Antibody Fv variants against a SnoaL-like protein

Our target is a SnoaL-like domain-containing protein from Rhodobacterales: MTDSLHILFEAWGDPSPEARAEKTDAAIGSEFYYSDPNTPAPITTRDAYLEYIAQFSAMMPGAAAKVVAVSEHHGHARATVDFEKDGQRMVRGQYFADLKDGKVVRLIGFTGMGEPD

Our starting binder is an antibody Fv: VH: QVQLQQSGPRLVRPSQTLSLTCAISGDAVKKFPVGWSWIRQSPSRGLEWLGRTFWFMEFSNDYAVSVKSRITVNPDTSRNQFTLQLNSVTPEDTALYYCARIQRSKVRGPSIFLDYWGQGTLVTVSS VL: QSALTQPASVSGSPGQSITISCTGTSSDVVISDDVNWYQQHPDKAPKVLLYEVSLRYSGVSSRFSGSKSGNTASLTISGLQAEDQADYHCSSQIGNEIFVFGGGTKLTVL

Binder residues carry the label VH or VL, and all others belong to the target. Numbering runs sequentially along each chain, without an antibody scheme. Every structure and change in binding here is a computational prediction, not an observation.

In the starting complex, CDR-H2 lays VH F54, VH F56 and VH M57 against a largely hydrophobic site that includes target W12, F56, M60, F83 and V91. Beside it runs a target helix bearing E51, Q55, A58 and M59, which CDR-H1 and CDR-H3 cover. CDR-L3 meets target P61. We make each mutant from the best design so far, which we call the reference.

We begin with VH M57->F, which seems to leave predicted affinity intact. The methionine, in CDR-H2, rests against target D36 and T111 and makes a backbone hydrogen bond to N38. The ring adds contact with P37, N38, F83 and V91, but the hydrogen bond goes, and neighbouring VH F56 loses N38. Gains and losses may cancel, and the reference stays.

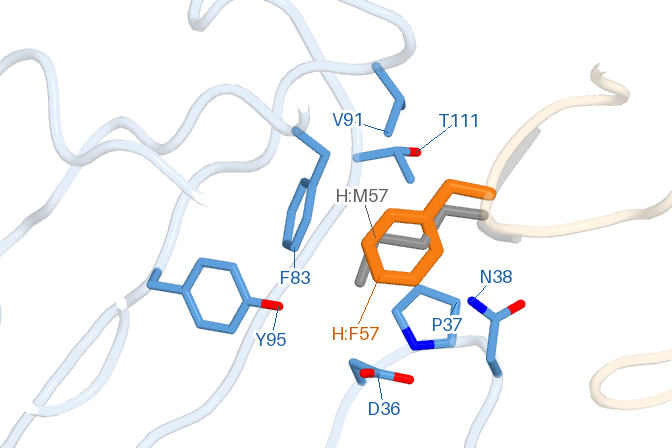
VH M57->F, with the old side chain in gray, the new one in orange, and target residues including D36, N38 and T111 in blue. Dashes in these pictures mark polar contacts in a single prediction; some don't hold up in repeat predictions, and the text doesn't count them.

With VH S60->Q in place, the binder is predicted to outperform the reference. This CDR-H2 serine only grazes target M90, whereas glutamine settles against it, and VH F54 also picks up target M59. The extra reach plausibly closes a gap at the edge of the site. This mutant becomes the reference.

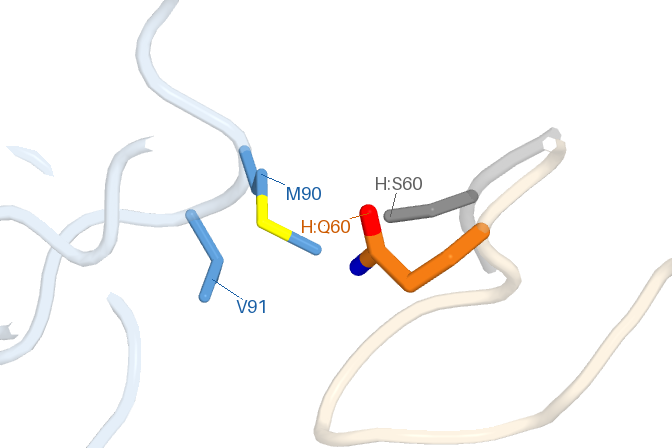
VH S60->Q beside target M90 and V91.

Now we try VH M57->F on this background. Probably, the model says, it leaves the binder holding the target just as tightly. The backbone hydrogen bond to target N38 survives this time, but methionine already reaches F83 and V91 here, so the ring adds only packing against P37 and N38. That is apparently too little, and we keep methionine.

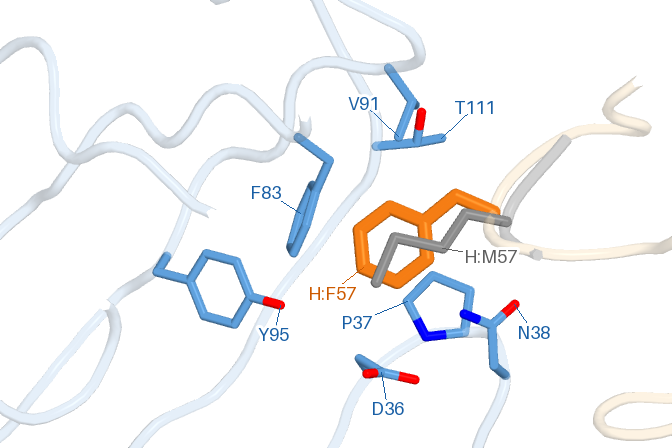
VH M57->F among target D36, P37, N38, F83, V91 and T111.

VH Q60->H seems to preserve the computed affinity. Histidine keeps glutamine's contact with target M90 and adds V91, while VH R104 gains target A54. Perhaps reaching M90 is most of what this position can offer, and either side chain is big enough. Glutamine stays.

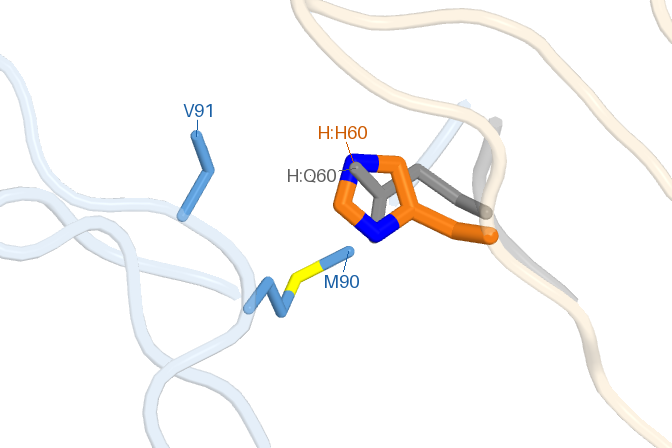
VH Q60->H beside target M90 and V91.

With VH F56->A in place, the binder is predicted to fall far below the reference. This CDR-H2 ring sits among target W12, N38, F56, M60, F83 and V91, while alanine merely brushes N38, M60 and V91. VH M57 trades target D36 for W12 and N38, and VH I102 loses target M59. The likely cost is an emptied hydrophobic pocket that a methyl group cannot fill, so we keep the ring.

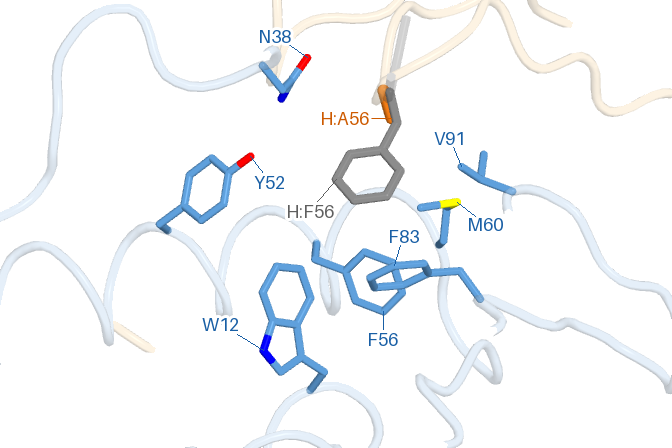
VH F56->A among target W12, N38, F56, M60, F83 and V91.

Next is VH R52->G, which probably leaves the binder holding the target far less tightly, according to the model. This CDR-H2 arginine donates a hydrogen bond to the backbone of target M59, though it lies near the like charge of K85. Glycine makes no lasting contact, and VH F32 loses target M59 too. The hydrogen bond appears to outweigh any repulsion, and glycine may also loosen the loop. Arginine stays.

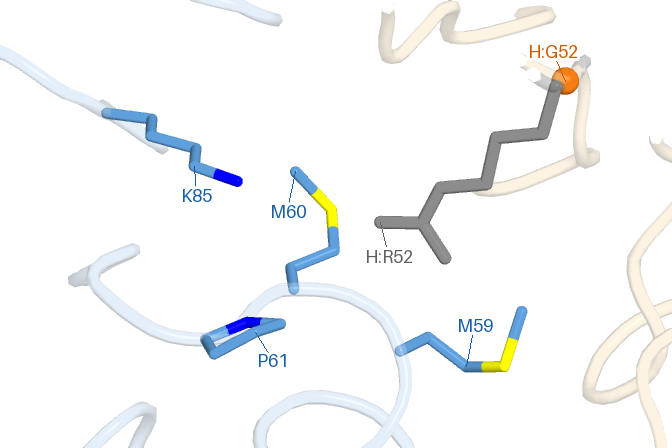
VH R52->G near target M59, M60, P61 and K85.

Over in CDR-L3, VL I98->V seems to leave modelled affinity unchanged. Both branched side chains lie against target P61, so isoleucine's extra carbon appears to contribute little. We do not carry the edit forward.

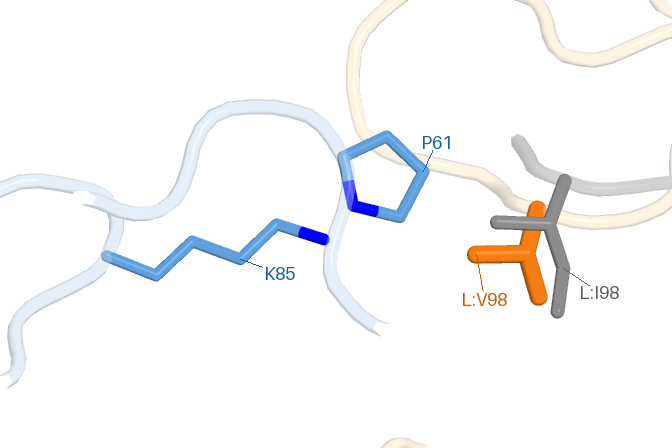
VL I98->V near target P61 and K85.

With VH R104->A in place, the binder is predicted to outperform the reference. The arginine, in CDR-H3, forms a salt bridge with target E51 and lies along Q55 and A58. Alanine gives up the bridge and sits against Q55 and M59. Elsewhere, VH F32 gains target F56, and VH M57 exchanges target D36 for F110 and a backbone hydrogen bond to T111. A surface salt bridge often earns little, because water competes for both charges, and removing the bulky side chain may let the other loops seat better. This mutant is our new reference.

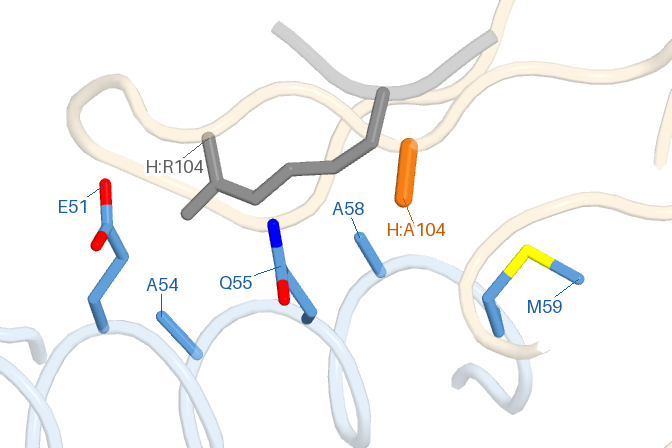
VH R104->A along target E51, A54, Q55, A58 and M59.

We return to VH M57->F. Probably, by the model's estimate, it now leaves the binder gripping the target more tightly. The ring keeps methionine's contacts with target P37, F83, V91, F110 and T111 and adds D36 and N38, with the backbone hydrogen bonds to N38 and T111 intact. VH F32 loses target F56 and VH Q60 eases off target M90, yet the balance is favorable. Only VH R104->A separates this mutant from the previous attempt, which suggests that the altered seating lets the ring pay off. We carry phenylalanine forward.

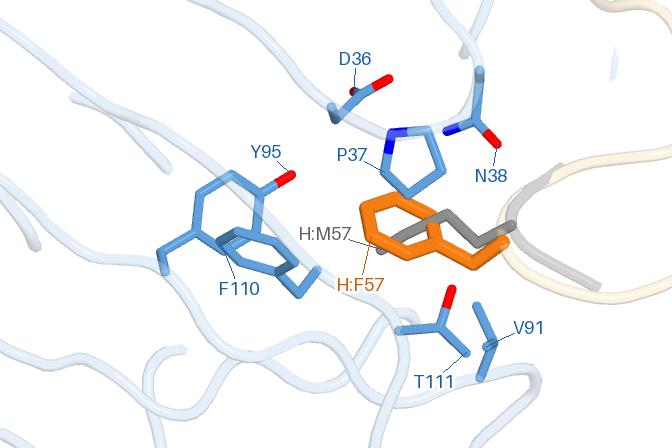
VH M57->F among target D36, P37, N38, Y95, F110 and T111.

VH V34->I seems to leave predicted affinity where it is. Valine in this CDR-H1 position only skims target M59, and isoleucine does no more, so the added carbon appears to find nothing to fill. Valine stays.

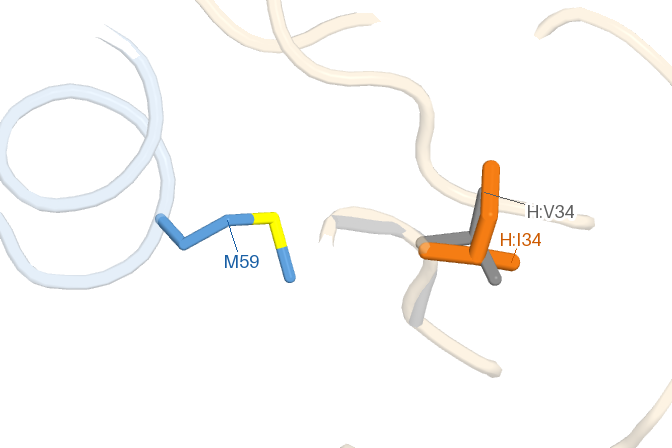
VH V34->I near target M59.

With VH K106->V in place, the binder is expected to surpass the reference. This CDR-H3 lysine leans on target E51 without forming a salt bridge. Valine covers E51, A54 and Q55, although VH A104 lets go of Q55. A compact, branched side chain plausibly fits this helix face better than a long, flexible, charged one. This mutant becomes the reference.

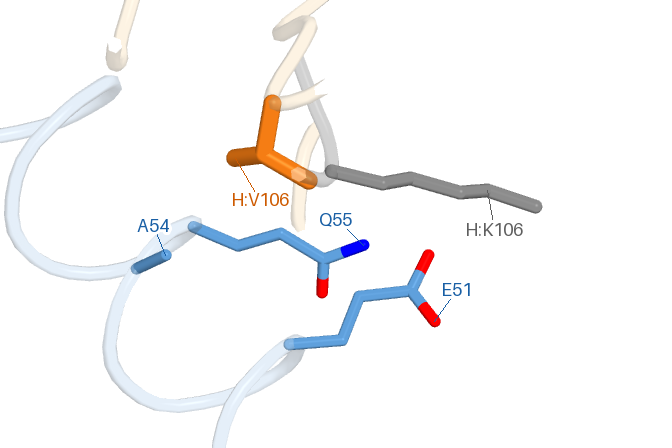
VH K106->V against target E51, A54 and Q55.

Back in CDR-L3, VL Q93->I probably leaves the binder holding on just as tightly in the model. Glutamine and isoleucine both rest on target P61, and the more hydrophobic side chain finds no new partner. We keep glutamine.

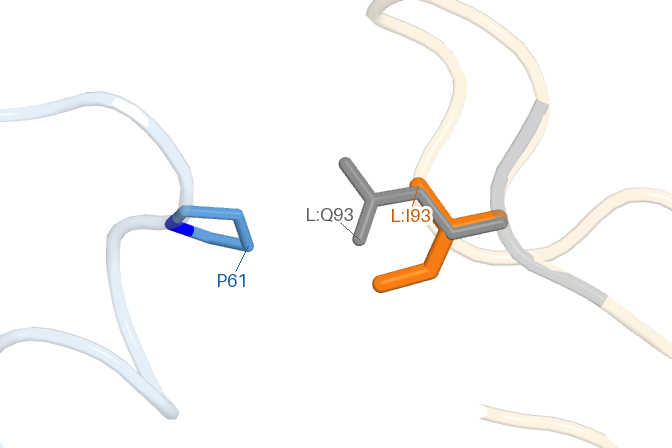
VL Q93->I beside target P61.

VH Q60->L seems to maintain the computed affinity. In the current reference, glutamine makes only glancing contact with target M90 and V91. Leucine presses against M60 and M90, but VH F57 loses its backbone hydrogen bond to target T111. The one may offset the other, and the reference stands.

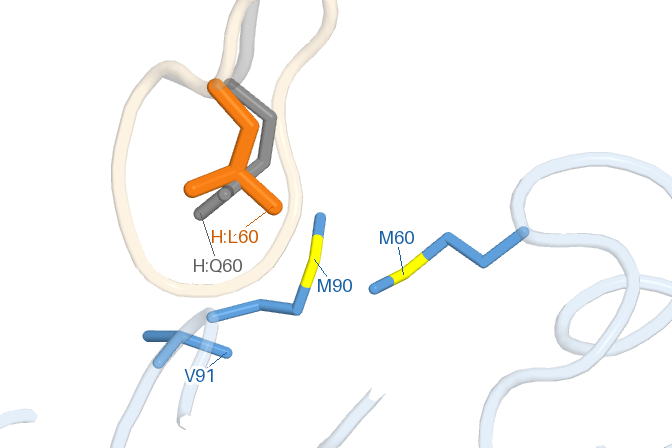
VH Q60->L near target M60, M90 and V91.

With VL N96->Q in place, the binder is predicted to match the reference. In this CDR-L3 position either amide forms a hydrogen bond with target D86, so the longer side chain appears to offer nothing new. Asparagine stays.

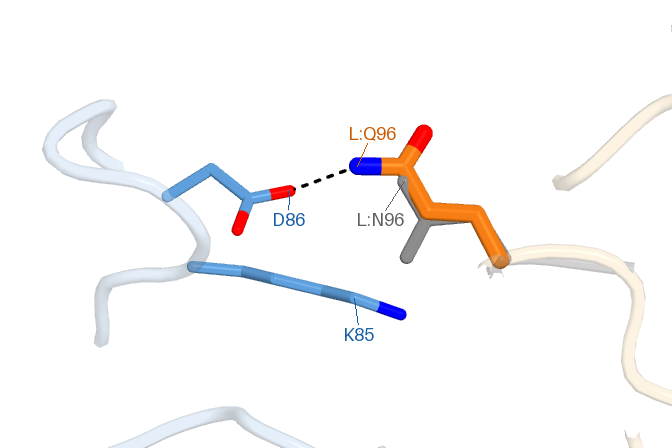
VL N96->Q near target K85 and D86.

The best design of the series therefore carries VH M57->F/S60->Q/R104->A/K106->V, with VL unchanged. It is predicted to bind far better than the start, and its interface is modelled with confidence.

Here is its sequence: VH: QVQLQQSGPRLVRPSQTLSLTCAISGDAVKKFPVGWSWIRQSPSRGLEWLGRTFWFFEFQNDYAVSVKSRITVNPDTSRNQFTLQLNSVTPEDTALYYCARIQASVVRGPSIFLDYWGQGTLVTVSS VL: QSALTQPASVSGSPGQSITISCTGTSSDVVISDDVNWYQQHPDKAPKVLLYEVSLRYSGVSSRFSGSKSGNTASLTISGLQAEDQADYHCSSQIGNEIFVFGGGTKLTVL

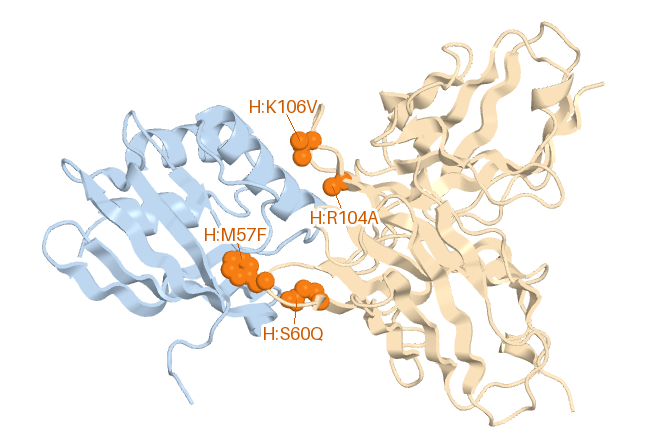
The whole final complex, with the target in pale blue, the binder in pale orange, and the side chains that differ from the start as orange spheres.

So what does this target want? Above all, the predictions favor an aromatic ring at VH 56, filling the pocket around target W12, F56 and F83, and an arginine at VH 52 to bond with the backbone of target M59. Avoid stripping either side chain away, since those edits bring the largest predicted losses. At VH 57, phenylalanine is favored over methionine only once VH 104 is alanine, a setting in which the loop makes backbone hydrogen bonds to both target N38 and T111.

Along the target helix, the predictions favor small nonpolar side chains, alanine at VH 104 and valine at VH 106, over long positive ones, even with target E51 nearby. VH 60 does better with something larger than serine, and histidine and leucine each match glutamine. The swaps tried at VH 34 and in CDR-L3 keep their contacts and make little predicted difference. The favored binder fills the hydrophobic site with CDR-H2, preserves that loop's hydrogen bonds, and meets the helix with compact side chains from CDR-H3.